# Nanobody variants against a TfoX N-terminal domain-containing protein

The target is a TfoX N-terminal domain-containing protein from Actinomycetota.

Target sequence: MAYDLDLAERVRELVGGADERRMFGGLAFLVNGHMAVCVSGQGGLMVRVPAEETGALIGREHVEPMVMSGREVRGWIRVSTAGVSDTRRLRSWVDRGIAYARSLHPK

Starting nanobody, numbered sequentially along the chain: QLQLVESGGGLVQAGGSLRLSCTASGSVYAGGWFRQGPGKEREFVAYILVSVGTTYYADSVKGRFTISRDNAKNTLYLQMNSLKSEDTAVYYCAATSRPTAEVRVWGKGTRVTVSS

Co-folded model of the target and the binder:
Amino acid sequence: MAYDLDLAERVRELVGGADERRMFGGLAFLVNGHMAVCVSGQGGLMVRVPAEETGALIGREHVEPMVMSGREVRGWIRVSTAGVSDTRRLRSWVDRGIAYARSLHPK
Amino acid sequence: QLQLVESGGGLVQAGGSLRLSCTASGSVYAGGWFRQGPGKEREFVAYILVSVGTTYYADSVKGRFTISRDNAKNTLYLQMNSLKSEDTAVYYCAATSRPTAEVRVWGKGTRVTVSS
């Protein structure tokens, strides 16, 4: 429902003109009509990734698999607030989500 | 604060099996096992989303190790089969109690030694 307004502004500056929609439990940023990243109402950043990469990514500090409504949301990870605390880290995650969204067929 | 206690480590011959346990002081959102071998960095082994049961494994252990949980006991298990000398390591339980936890909580570790 509510989401971190400061994090949303930081993401907005990095994405630069993406569509924004209140969905997915926060504020989603869309690229090619696909959600690329979402500023979570539960804190942190949700990032869209190839589903097969989830195992490698959850080995990293600050990364957890994503669950909504009692189900794993394949192709998404959650990065804690600490994991996006500085701009370099945040940009890296945002760029990953954007790159994946751009790789999909446009909507 | 979540606290984790590992047990079940020991000395085992190659080809053998061990079961590690990790008991948490409270509810676990997600957790699993990491290990650190001699002269190596800590590496991911296995992980589970406790509420839904989804599991993840490092390629080096797929088909040999199985992670599971007992929610009533707040306990995670790692069944290790077909053990190899390369599996020799200190095994650490790590877990979070919430999806947005800043840092995983870590146990003190339990040593597994696989002899040839």

Nothing here has been measured at the bench; the structures and the effects on binding are all computed.

## 1. R104L

When it comes to R104L, predicted binding to the target gets worse. The nanobody's R104 forms a salt bridge with target E64 and hydrogen bonds to the target backbone at I58 and V63. Leucine's side chain can do neither, and the mutant cannot be placed reliably on the target. The starting sequence remains the working design.

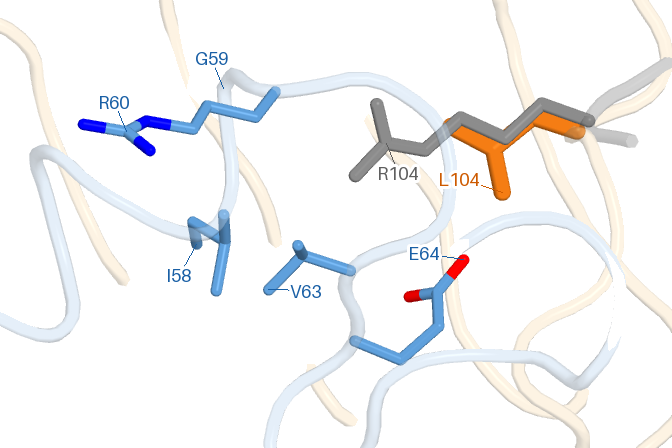
R104L laid onto the earlier design's pose, with the old side chain gray, the new one orange, and target I58, V63, E64 and their neighbors blue. Only one of the repeated predictions is pictured each time, with dashes for its possible hydrogen bonds; some don't hold up in repeat predictions, and the text doesn't count them.

## 2. R104A

For the R104A mutant, the interface is predicted to be weaker. Alanine removes the charge and reach that let arginine engage target E64 and the nearby backbone, and again no dependable binding mode emerges. Since a small side chain also fails, leucine's trouble is probably more than awkward shape.

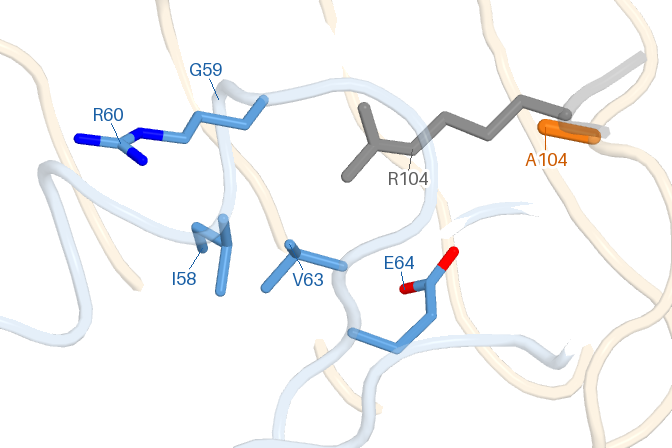
R104A overlaid on the earlier pose, beside target I58, V63 and E64.

## 3. V103S

The predicted outcome for V103S, compared with the working design, is a large gain. Valine has no persistent contact with the target, and serine only grazes target H62, so the direct contacts do not explain the size of the effect. Serine may help the flanking binder residues, E102 and R104, settle into position. V103S is carried forward.

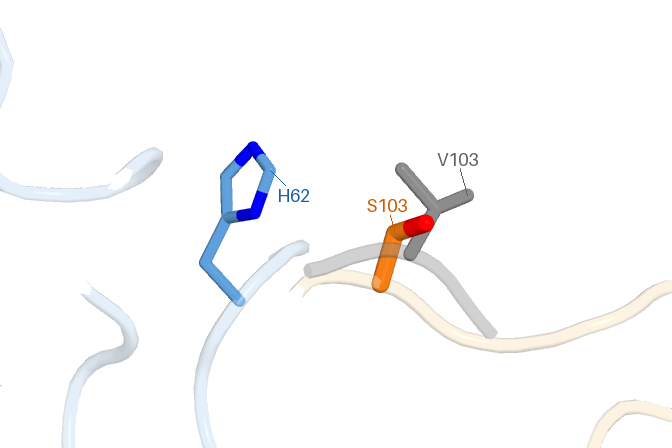
V103S next to target H62.

## 4. Y29H/P99L

With Y29H/P99L, predicted binding gets worse. Binder Y29 hydrogen bonds to the backbone of target P65 and rests against V67, whereas histidine only brushes V67. Leucine gives up proline's faint contact with target R78. Elsewhere, binder Y47 comes off target P65, and binder E102 loses its backbone hydrogen bonds to target H62 and S80. The blame cannot be divided between the substitutions, and neither is kept.

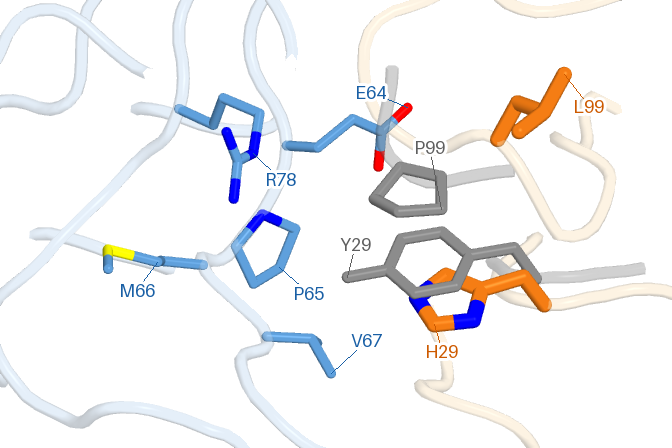
Y29H/P99L with target P65, V67 and R78.

## 5. R104I

The R104I mutant is expected to bind far more weakly. In the working design, the arginine bonds to the target backbone at I58, R60 and V63 while pairing with E64. Isoleucine offers only hydrocarbon to these polar groups, which probably explains why the nanobody's placement becomes uncertain.

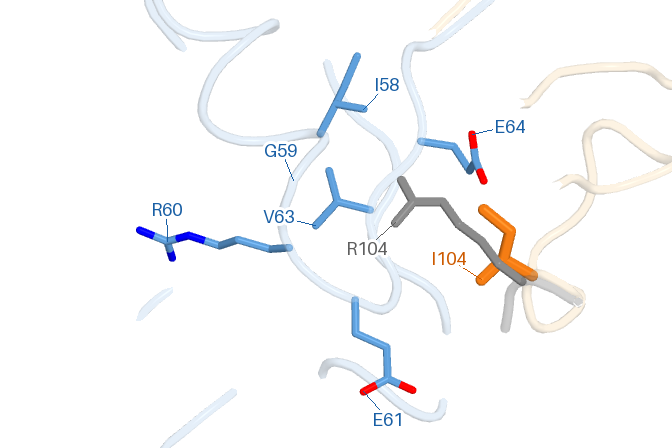
R104I superimposed on the earlier pose, with target I58, R60, V63 and E64.

## 6. T54S

Against the working design, the computed outcome for binder T54S is a wash. Threonine scarcely reaches target E72, while serine hydrogen bonds to it, and binder E102 gains a hydrogen bond to target S80. Such bonds may do little more than replace bonds to water. Threonine stays in the working design.

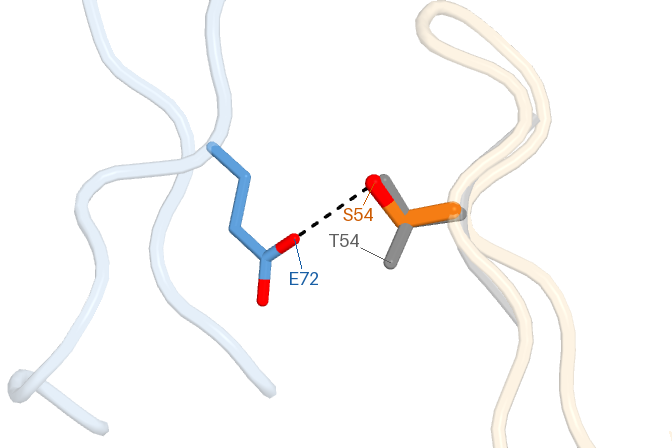
Binder T54S beside target E72.

## 7. Y47N

When it comes to Y47N, predicted binding gets much worse. The tyrosine lies against target I58, E64 and P65 and hydrogen bonds to E64. Asparagine is polar too, but presumably too short to cover that surface, and the mutant has no well-defined position on the target.

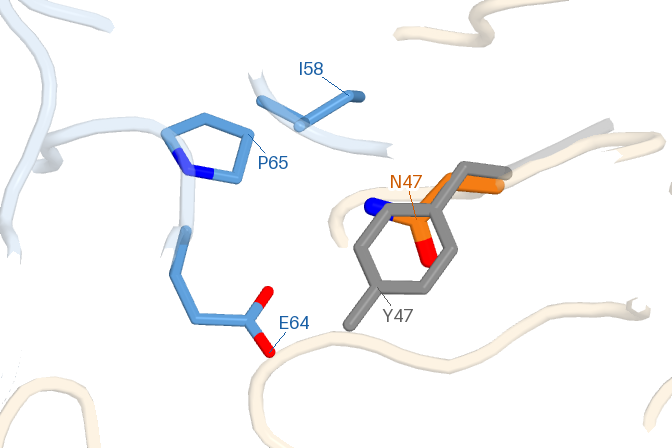
Y47N with target I58, E64 and P65.

## 8. P99W

For P99W, the modelled interface is weaker. Proline lightly touches target R78, but tryptophan finds no lasting partner. Although binder Y29 gains a hydrogen bond to the backbone of target V67, binder T100 leaves target Q42 and binder E102 loses its bonds to target H62 and A82. Exchanging a rigid proline for a bulky residue probably disturbs the surrounding nanobody loop.

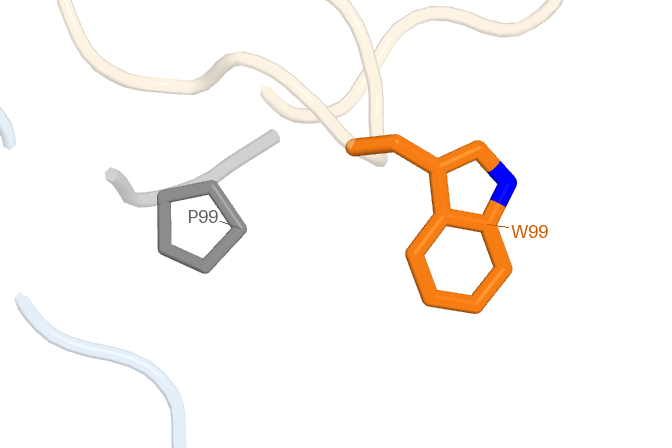
P99W with the old binder laid onto the new pose and no target residue near enough to draw.

## 9. Y47K

The predicted result for Y47K, relative to the working design, is a large loss. Lysine looks well connected: it touches target I58, bonds to the backbone at I58 and V63, and forms a salt bridge with E64. But tyrosine's packing on target P65 is gone, and binder R104 loses its own bond to I58, suggesting that the two cations compete. Binder E102 also trades its backbone bonds to target H62 and S80 for a bond to T81.

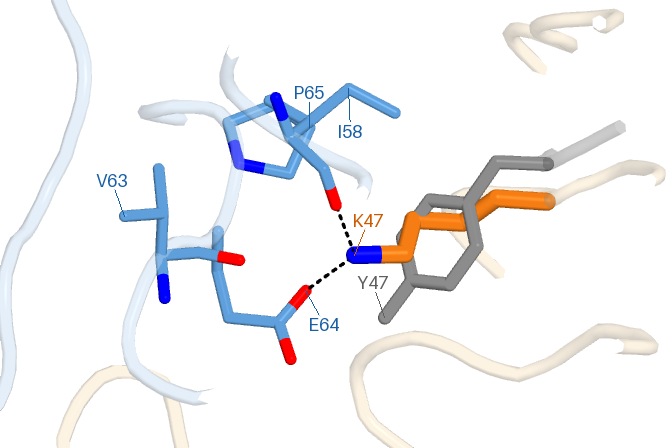
Y47K among target I58, V63, E64 and P65.

## 10. Y29L

With Y29L, binding is predicted to weaken. Leucine keeps neither tyrosine's hydrogen bond to the backbone of target P65 nor its packing on V67. Binder A101 now meets target S80, but binder E102 loses hydrogen bonds to target H62, S80 and A82. Hydrophobicity alone seems insufficient at position 29.

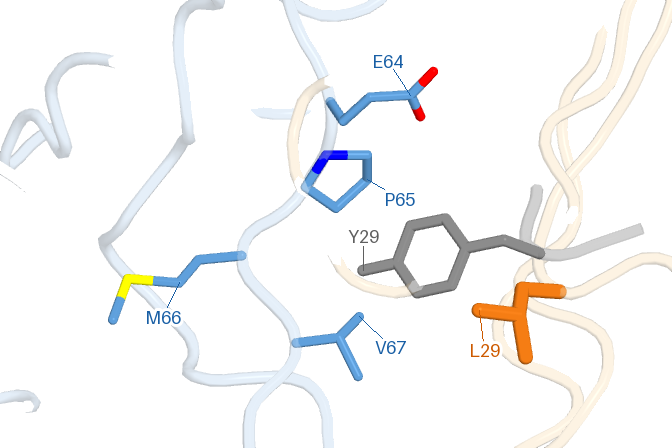
Y29L alongside target E64 through V67.

## 11. Y29D/T100V

For the Y29D/T100V mutant, the computed interface is far weaker. Aspartate loses tyrosine's hold on target P65 and V67, and valine loses threonine's contact with target Q42. Binder F44 and R104 gain packing on target G55 and I58, respectively, while binder E102 loses its bonds to target H62 and A82. A negative charge near target E64 may be unwelcome, but this pair does not isolate either substitution.

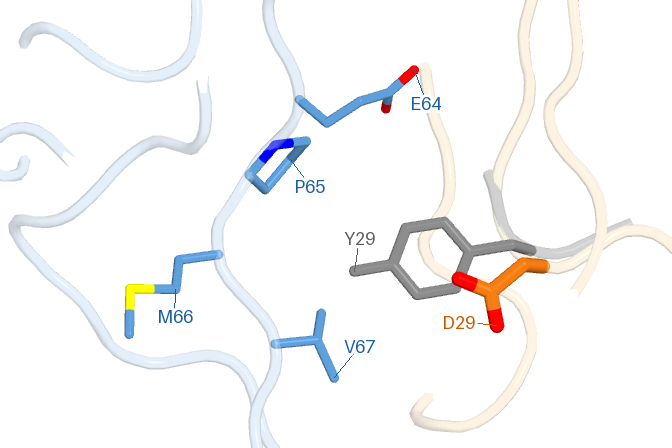
Y29D alongside target E64 through V67.

## 12. R104Y

Set against the working design, R104Y is a large predicted loss. Tyrosine can donate a hydrogen bond, but it cannot reproduce arginine's salt bridge to target E64 together with its spread of backbone bonds, and no trustworthy arrangement of the complex results. Like leucine, alanine and isoleucine, it lacks the guanidinium group that this site appears to need.

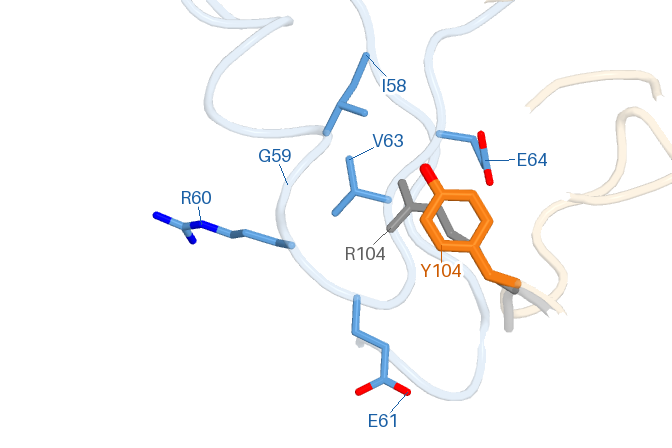
R104Y laid onto the earlier pose, near target I58, R60, V63 and E64.

## 13. Y29I

As for Y29I, predicted binding gets worse. Tyrosine's contacts with target P65 and V67 disappear, and isoleucine makes no stable ones of its own. Binder E102 again loses its bonds to target H62 and A82, which suggests that Y29 helps steady the interface beyond its immediate neighbors.

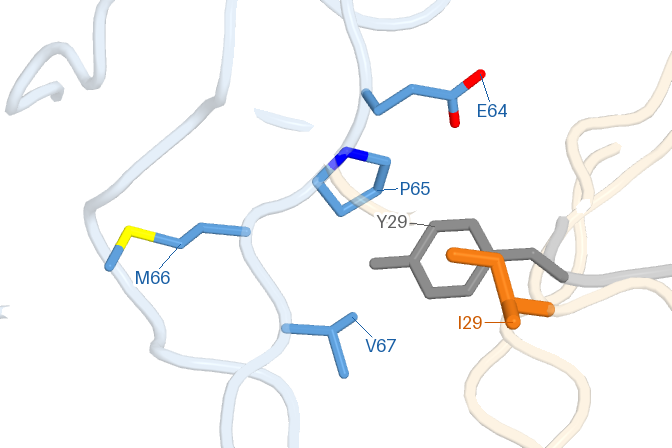
Y29I beside target E64 through V67.

## 14. Y56N

The Y56N mutant is predicted to bind far less well. The tyrosine covers target T54, G55, I58 and P65 and hydrogen bonds to target E72, linking a helix with the adjoining loop. Asparagine probably cannot span that distance, and where the nanobody sits is no longer clear.

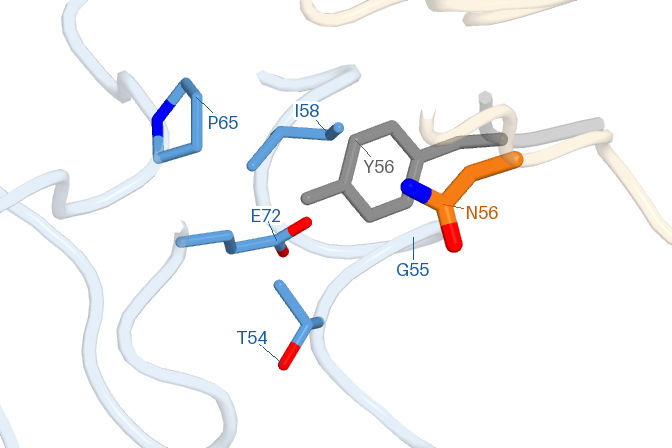
Y56N with target T54, G55, I58, P65 and E72.

## 15. Y47H

The expected outcome for Y47H, compared with the working design, is a loss. Histidine retains the packing on target I58 and P65 and the hydrogen bond to E64, but no longer packs against E64. The penalty is milder than with asparagine or lysine, consistent with a smaller aromatic ring doing part of tyrosine's job. The working design still carries only V103S.

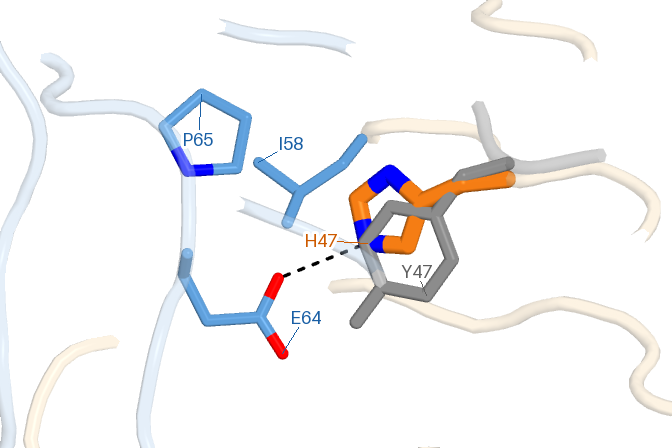
Y47H against target I58, E64 and P65.

## 16. T96V

When it comes to T96V, predicted binding gets better. Threonine hydrogen bonds to target E64, whereas the similarly shaped valine packs against it, and binder Y29 gains a bond to the backbone of target V67. Because E64 already has polar partners in binder Y47 and R104, nonpolar contact may serve it better than another hydroxyl. T96V joins the working design.

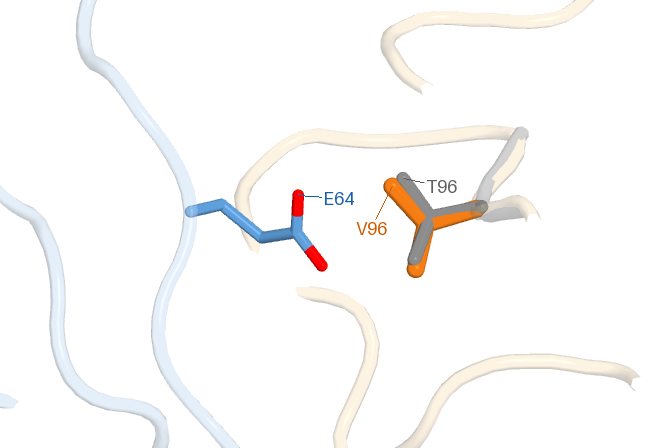
T96V next to target E64.

## 17. T54S/T100N

For T54S/T100N, the modelled interface is stronger. Serine keeps threonine's packing on target E72 and adds a hydrogen bond. At binder position 100, threonine's contacts with target Q42 and R78 give way to asparagine packing on G43 and S80 and bonding to both the backbone and side chain of T81.

Binder Y56 and P99 gain packing on target E72 and R78, respectively, while binder Y29 loses its packing on target V67 and binder E102 loses bonds to target S80 and T81. T54S alone was neutral, which hints that asparagine matters more, but that comparison predates T96V and T100N is never tested alone. Both substitutions are kept.

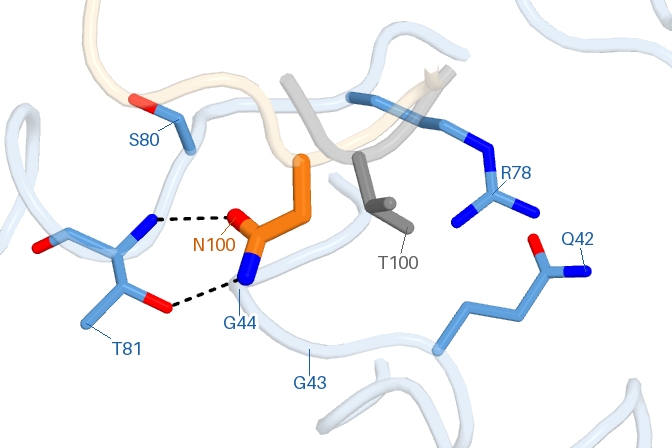
T100N with target Q42, G43, R78, S80 and T81.

## 18. Y47R

Compared with the updated working design, Y47R is a large predicted loss. Arginine keeps contact with target I58 and forms a salt bridge with E64, but gives up tyrosine's packing on E64 and P65. Binder A30 also comes away from target P65. As with lysine, charge seems a poor replacement for the ring, so tyrosine stays.

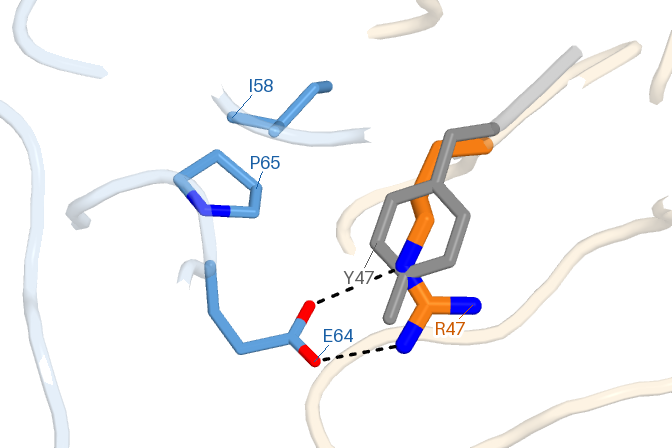
Y47R beside target I58, E64 and P65.

## The best design and what the target favors

The best design is T54S/T96V/T100N/V103S, predicted to bind far better than the start and with a well-defined interface.

Final sequence: QLQLVESGGGLVQAGGSLRLSCTASGSVYAGGWFRQGPGKEREFVAYILVSVGSTYYADSVKGRFTISRDNAKNTLYLQMNSLKSEDTAVYYCAAVSRPNAESRVWGKGTRVTVSS

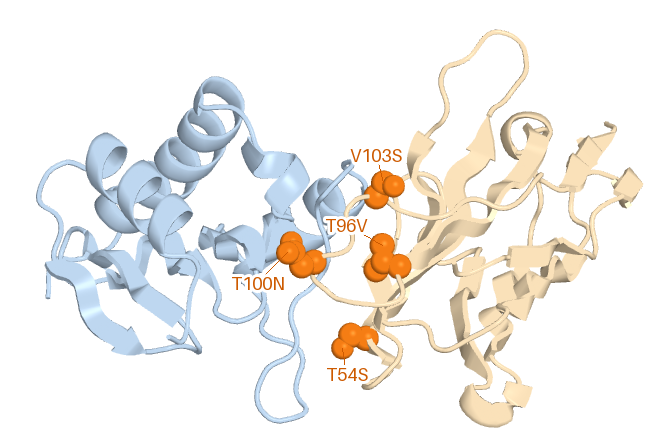
The final complex, with the target pale blue, the binder pale orange, and the side chains that differ from the start as orange spheres.

The predictions favor a binder that grips the target around I58, E64 and P65. Arginine at binder position 104 supplies both a charge for E64 and donors for the nearby backbone. Tyrosines at 47 and 56 combine broad packing with hydrogen bonds to target E64 and E72, and tyrosine at 29 reaches the backbone of target P65. Every replacement tried at these positions weakens predicted binding.

Around that core, the predictions favor a small polar serine at binder position 103, a nonpolar valine at 96, and the hydrogen-bonding combination of serine at 54 and asparagine at 100. They disfavor uncharged residues at 104, cations at 47, shorter or aliphatic substitutes for the tyrosines, and a bulky replacement for proline at 99. An added hydrogen bond or salt bridge does not by itself improve predicted binding, especially when it costs aromatic packing.